# Interface substitutions in a nanobody designed against a pentatricopeptide repeat protein

The target was a pentatricopeptide repeat-containing protein from Bdelloidea.

Target sequence: MPENYRNYNITSTSAIDMLMKFGDVESAERIFRSIKIKNIITHGAMVKGYVGNEMFEKALDLFEQIDIELDDATYTIAFNCCAKLCNDRAMKIGKELLAKMPENSRNNNITSTSAIDMLMKFGDVESAERIFRSMKTKNIITYGAMMKGN

Starting nanobody, numbered sequentially along the chain: EVQLLESGGGEVQPGGSLRLSCAASGFSFDKSRMSWYRQAPGKQREWVSVIFGLNTTRYAESVKGRFTISRDNAKNTLYLQMSSLRAEDTAVYYCAKITYSFGDGDLDDVDYWGQGTLVTVKP

Structure prediction before any mutation:
Amino acid sequence: MPENYRNYNITSTSAIDMLMKFGDVESAERIFRSIKIKNIITHGAMVKGYVGNEMFEKALDLFEQIDIELDDATYTIAFNCCAKLCNDRAMKIGKELLAKMPENSRNNNITSTSAIDMLMKFGDVESAERIFRSMKTKNIITYGAMMKGN
Amino acid sequence: EVQLLESGGGEVQPGGSLRLSCAASGFSFDKSRMSWYRQAPGKQREWVSVIFGLNTTRYAESVKGRFTISRDNAKNTLYLQMSSLRAEDTAVYYCAKITYSFGDGDLDDVDYWGQGTLVTVKP
Repeated sequence: MPENYRNYNITSTSAIDMLMKFGDVESAERIFRSIKIKNIITHGAMVKGYVGNEMFEKALDLFEQIDIELDDATYTIAFNCCAKLCNDRAMKIGKELLAKMPENSRNNNITSTSAIDMLMKFGDVESAERIFRSMKTKNIITYGAMMKGN
Repeated sequence: EVQLLESGGGEVQPGGSLRLSCAASGFSFDKSRMSWYRQAPGKQREWVSVIFGLNTTRYAESVKGRFTISRDNAKNTLYLQMSSLRAEDTAVYYCAKITYSFGDGDLDDVDYWGQGTLVTVKP
């Protein structure tokens, strides 16, 4: 890929971050649409921007359209977003994301704890317990997530 | 290279059903956002439906409840099951691979188009 496409993506990501911090979501969306080859960094900028502007449904619109491999940080944000919304749409998207999450991400304690928190808020105690039992190590935040939902 | 080949179009009576297929190649089909569009004679091309990598779906209001988008990732095939067909559904139907959807069906979101398959709903 020519270096000018890489520079456009870096400049566009910085512009998205700035516009989202000012609350100019519409301009950030126009820039995102203009990026021909979107990657995890450009998606991450949009997700962070939507969450920072408390636009959780729009963050779900982004997660719903996954065509690239997500990183652990993005999965964690997604699970937290779904847990916060806790509606029928969030339950469907959150569970589909969890089912598609690769095994190496499942080994991340932060990401798995966020998944447990999401499932407990959904009332899916059985699925949350399965993740909890499968974790090699657990911390205070993990135990706290399992204690919620009662 | 990306190829999208539609099939299954034809003539049908009002209230009838058809299933359109789109054979896809040249990309990671199971991770892609795939869509159907249609163009009635003398009209602009319009969005019909989309299926995402999570297999969640959305529909244009005019077809909601009557059309079902689905896919078979093992066969790299996109489907559109159409039922309760009306004269207004007469159009050339296009399979599309899209880059991203903000939910407005913008034609600039289409990365690759198929050649189209004609559906005619008889009076």

Every structure and every effect on binding reported here came from computation rather than experiment.

## The CDR2 face

The first mutant changed the binder's L to I at position 54 and R to E at position 58. Its predicted effect on affinity was detrimental, so the starting design remained the template. L54 had rested against target E64, E96 and K100, while R58 had formed salt bridges with target D61 and E64. The mutant could not be placed reliably, but a glutamate facing those carboxylates would plausibly be repelled.

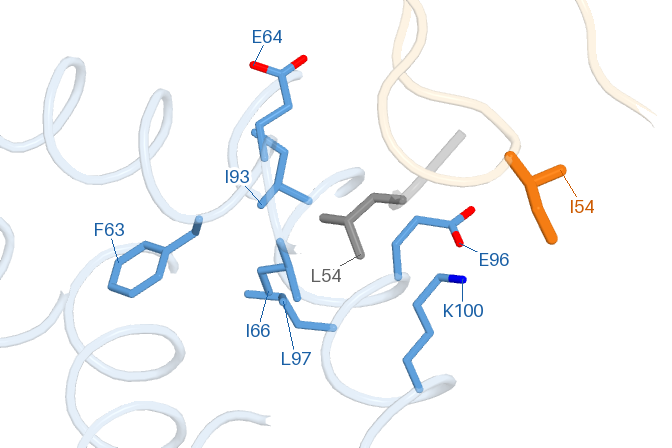
L to I at position 54, overlaid on the template's pose, with the old side chain gray, the new one orange and target residues, including E64, E96 and K100, blue. The close-ups each come from a single predicted structure, whose polar contacts are dashed; only those that persist from model to model count as bonds in the text.

Combining L to D at position 54 with D to E at position 104 was expected to weaken the complex. No dependable model emerged. Glutamate preserved the charge with which D104 had paired with target R33, so the likelier cause was replacing a nonpolar leucine with an acid beside target E64 and E96.

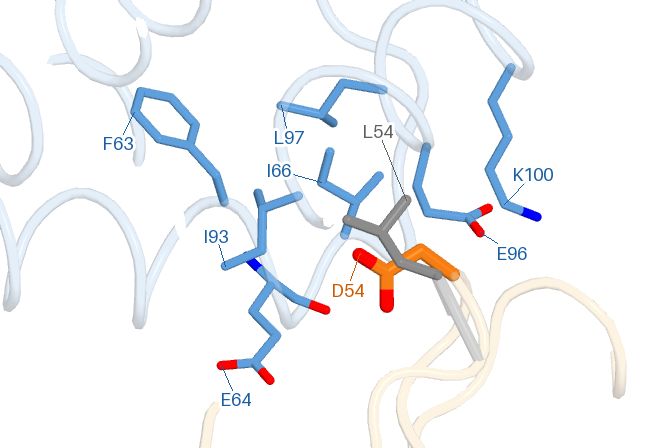
L to D at position 54, overlaid on the template's pose near target E64, E96 and K100.

## CDR1 and CDR3

Scoring S to K at position 28 with G to S at position 103 suggested better binding, and this mutant became the template. Neither position touched the target consistently, before or after. Elsewhere, binder F102 gained packing against target M46, and binder D104 lost its salt bridge. CDR3 may have shifted, although neither substitution could be credited alone.

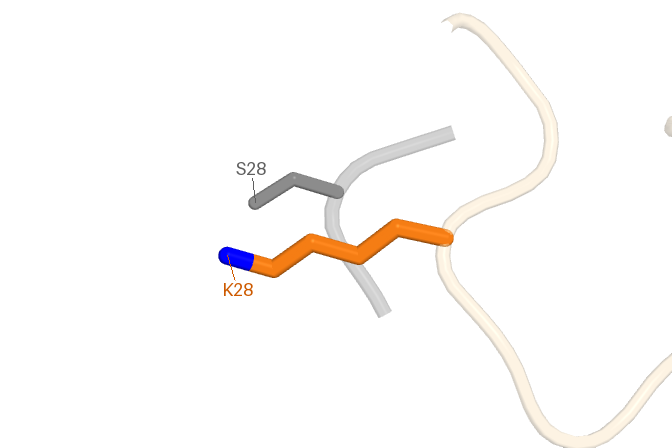
S to K at position 28, with no target residue near enough to draw.

For R to H at position 33 with D to Y at position 109, the computed effect on affinity was detrimental. Binder R33 had packed against target Q65, hydrogen-bonded to its backbone and paired with target D67, while binder D109 had paired with the target's own R33. The mutant's placement was uncertain, and removing either charge could have been responsible.

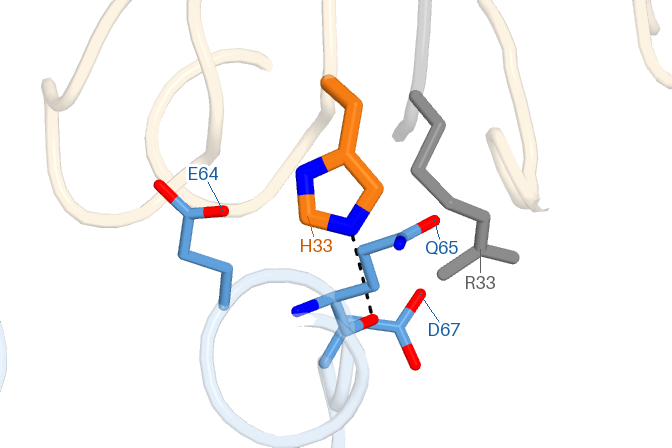
R to H at binder position 33, beside target E64, Q65 and D67.

R to Q at position 33 with F to Q at position 102 was expected to weaken the complex greatly. F102 had lain against target E29, F32, R33 and M46, a partly hydrophobic patch that polar glutamine would probably cover poorly. With binder R33 also replaced and no credible pose, the two costs could not be separated.

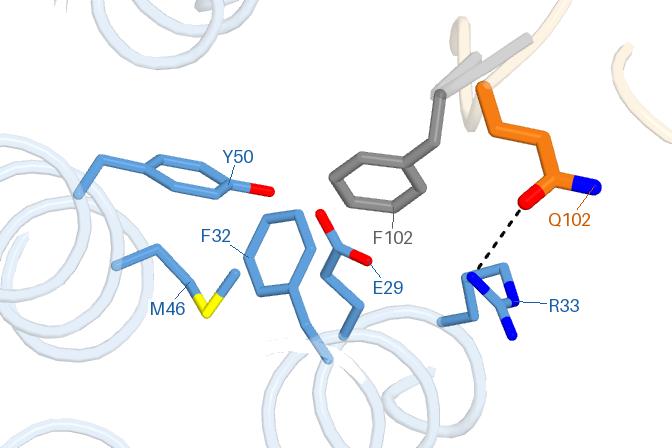
F to Q at position 102, beside target E29, F32, R33 and M46.

Scoring I to S at position 98 suggested much better binding, and the substitution was carried forward. Neither residue made a stable contact with the target. However, binder K31 left target D67 for a salt bridge with E96, near the like-charged K100, and binder F52 gained packing against target D61. Binder R33 lost its contacts with target Q65. The benefit therefore appeared indirect, perhaps because a smaller side chain let the loops settle differently.

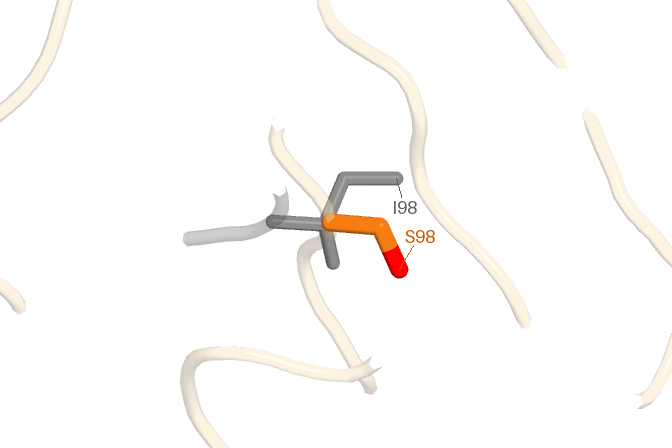
I to S at position 98, with no target residue within drawing range.

## The packing residues of CDR2 and CDR3

T to V at position 99 with F to W at position 102 had a detrimental effect on predicted affinity. T99 had only grazed target Q65, and valine made no persistent contact. Tryptophan hydrogen-bonded to target E29 and Y50, but gave up phenylalanine's packing against F32, R33 and M46 and the backbone hydrogen bond to target K58. The larger ring may have fitted this patch less well.

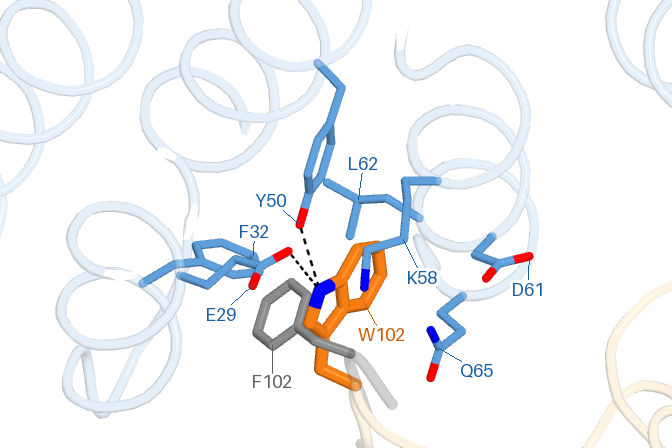
F to W at position 102, among target E29, F32, Y50 and K58.

On its own, F to V at position 52 was expected to weaken the complex severely. The ring had spanned target D61, E64 and Q65, whereas the mutant had no well-defined placement. Short, β-branched valine probably could not cover this helical surface.

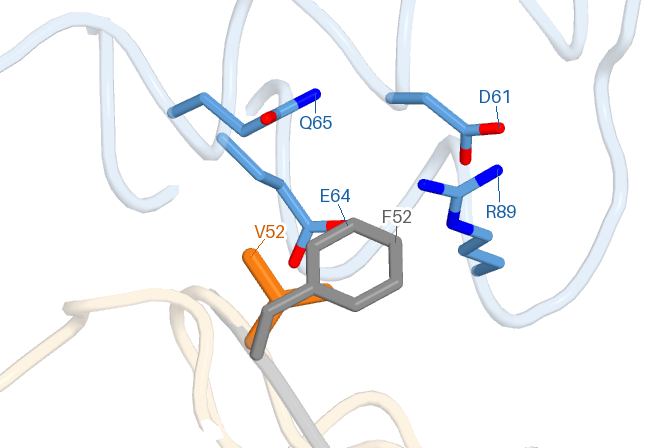
F to V at position 52, facing target D61, E64 and Q65.

Scoring R to E at position 58 with Y to F at position 100 suggested much poorer binding. R58 had paired with target D61, although close to target R89. Y100 had packed against target F32, K38, H43, L62 and Q65 and hydrogen-bonded to H43. No reliable structure distinguished the loss of the hydroxyl from the charge reversal, but both mutants carrying E58 fared poorly.

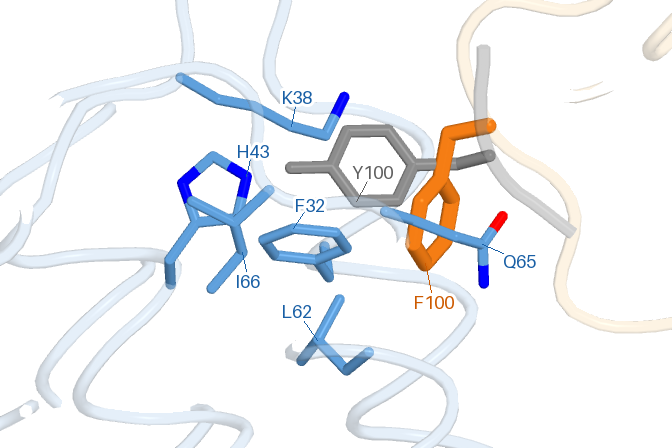
Y to F at position 100, among target F32, H43, L62 and Q65.

No appreciable effect on affinity was expected from F to L at position 52 with Y to L at position 100, and the template was kept. L52 still covered target D61 and E64, while L100 retained only target F32. Binder G53 gained a backbone hydrogen bond with target E64, binder L54 exchanged packing against target K92 for E64 and L97, and binder K31 lost its salt bridge. Gains may have offset losses; in this pairing, neither aromatic ring nor the bond to H43 was essential.

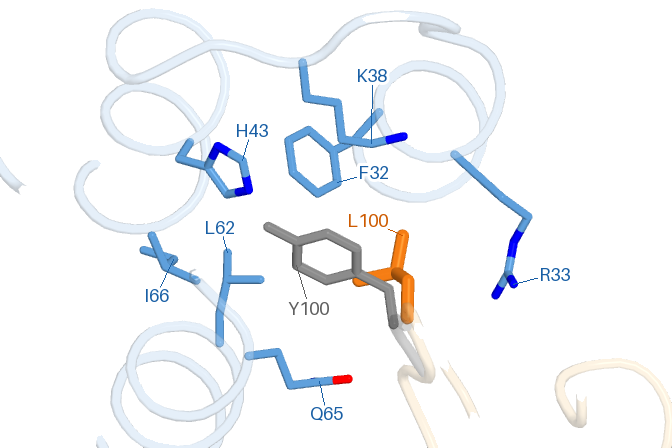
Y to L at position 100, near target F32, H43 and L62.

T to Y at position 99 with F to L at position 102 was expected to strengthen the complex, and both entered the template. Y99 had no lasting target contact. L102 kept the packing against target E29, F32 and R33 and the backbone bond to K58, but no longer reached M46 or Y50. Leucine seemed to suit the patch, yet the contacts did not explain the gain.

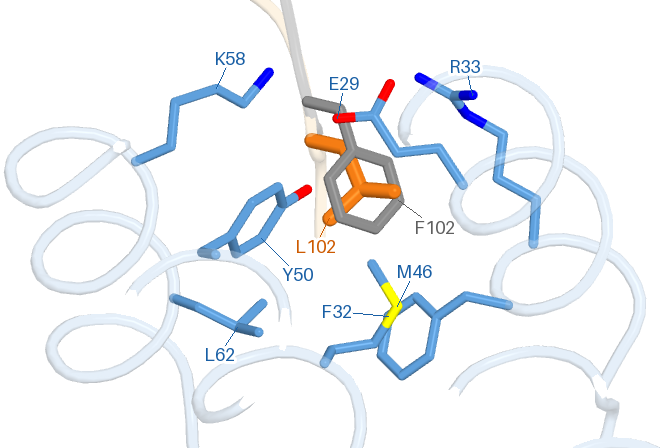
F to L at position 102, among target E29, F32, R33 and K58.

## CDR2 with the other loops

Scoring F to S at position 52 suggested far poorer binding. The mutant could not be positioned with confidence. Small, polar serine presumably could not replace the packing against target D61 and E64 that both phenylalanine and leucine had supplied.

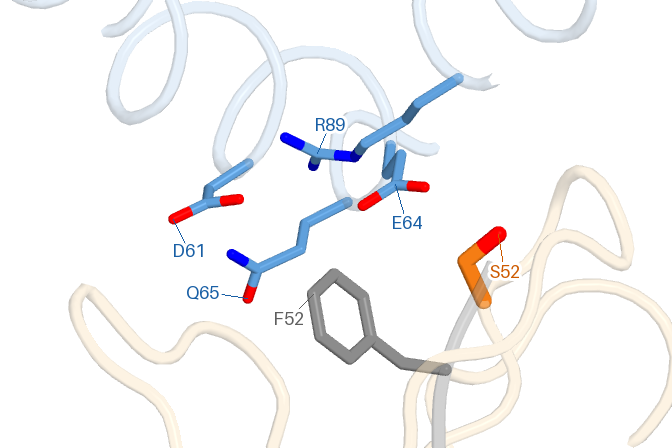
F to S at position 52, facing target D61, E64 and Q65.

The modelled effect on affinity of K to P at position 28 with N to G at position 55 was strongly detrimental. Neither original residue had engaged the target steadily, and P28 and G55 merely brushed target D67 and E64, respectively. Binder K31 lost its salt bridge with target E96, binder L54 moved its packing from target K92 to E64, and binder R33 regained target Q65. Proline restricts a backbone and glycine loosens it, so either could have reshaped its loop.

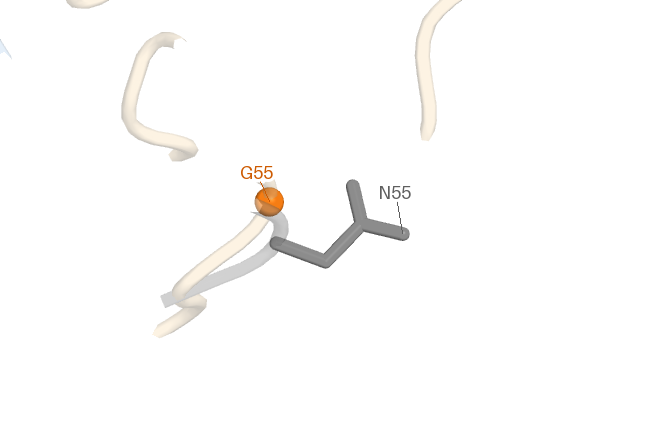
N to G at position 55, with no target residue close enough to show.

F to H at position 52 with L to M at position 102 was expected to weaken the complex markedly. No trustworthy pose showed whether methionine kept leucine's contacts with target E29, F32 and R33. Since methionine is also nonpolar, the more polar histidine at the sensitive position over target D61, E64 and Q65 was the likelier cause.

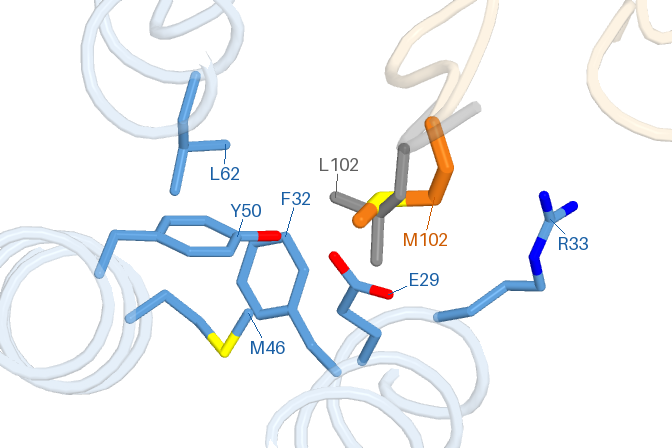
L to M at position 102, near target E29, F32, R33 and M46.

Scoring T to I at position 56 with Y to G at position 99 suggested much poorer binding. T56 had hydrogen-bonded to target E64 and R89, which an isoleucine side chain cannot do. Y99 had no stable contact to lose, but glycine may have loosened CDR3. Without a dependable model, both explanations remained open.

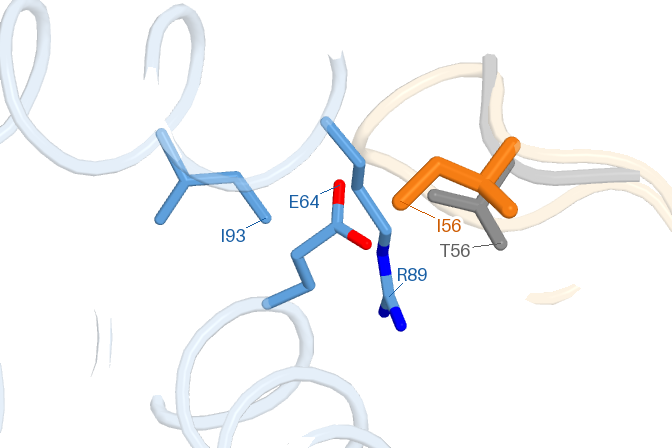
T to I at position 56, overlaid on the template's pose beside target E64, R89 and I93.

## The whole interface

The best design carried S to K at position 28, I to S at position 98, T to Y at position 99, F to L at position 102 and G to S at position 103. Its interface was modelled with confidence, and it was predicted to bind far better than the starting nanobody.

Final sequence: EVQLLESGGGEVQPGGSLRLSCAASGFKFDKSRMSWYRQAPGKQREWVSVIFGLNTTRYAESVKGRFTISRDNAKNTLYLQMSSLRAEDTAVYYCAKSYYSLSDGDLDDVDYWGQGTLVTVKP

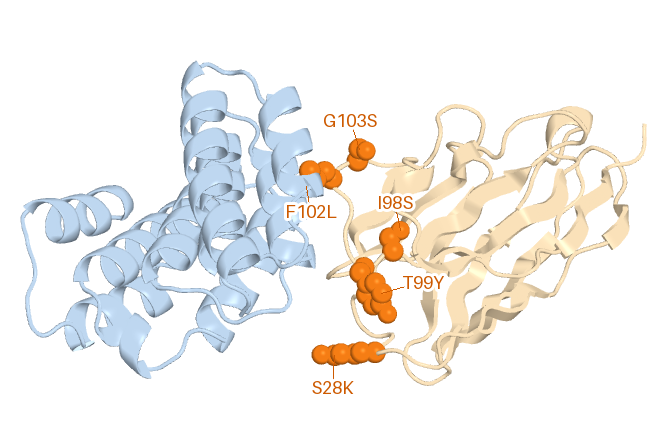
The final complex, with the target pale blue, the binder pale orange and side chains that differ from the start as orange spheres.

The predictions favored a binder that covered the target helix bearing D61, E64 and Q65 with a sizeable nonpolar residue at position 52, either phenylalanine or, alongside L100, leucine. Around it, the favored binder retained L54 against target K92, I93 and E96, a hydrogen-bonding threonine at 56, and positive charges at 31 and 58 facing target E96 and D61. In CDR3, tyrosine at 100 and leucine at 102 packed around target F32, while serine was preferred to isoleucine at 98 despite making no steady contact.

The clearest choices to avoid were valine and serine at binder position 52. Paired substitutions also argued, less directly, against histidine at 52, acids at 54 or 58, isoleucine at 56, glutamine or tryptophan at 102, proline at 28, and glycine at 55 or 99.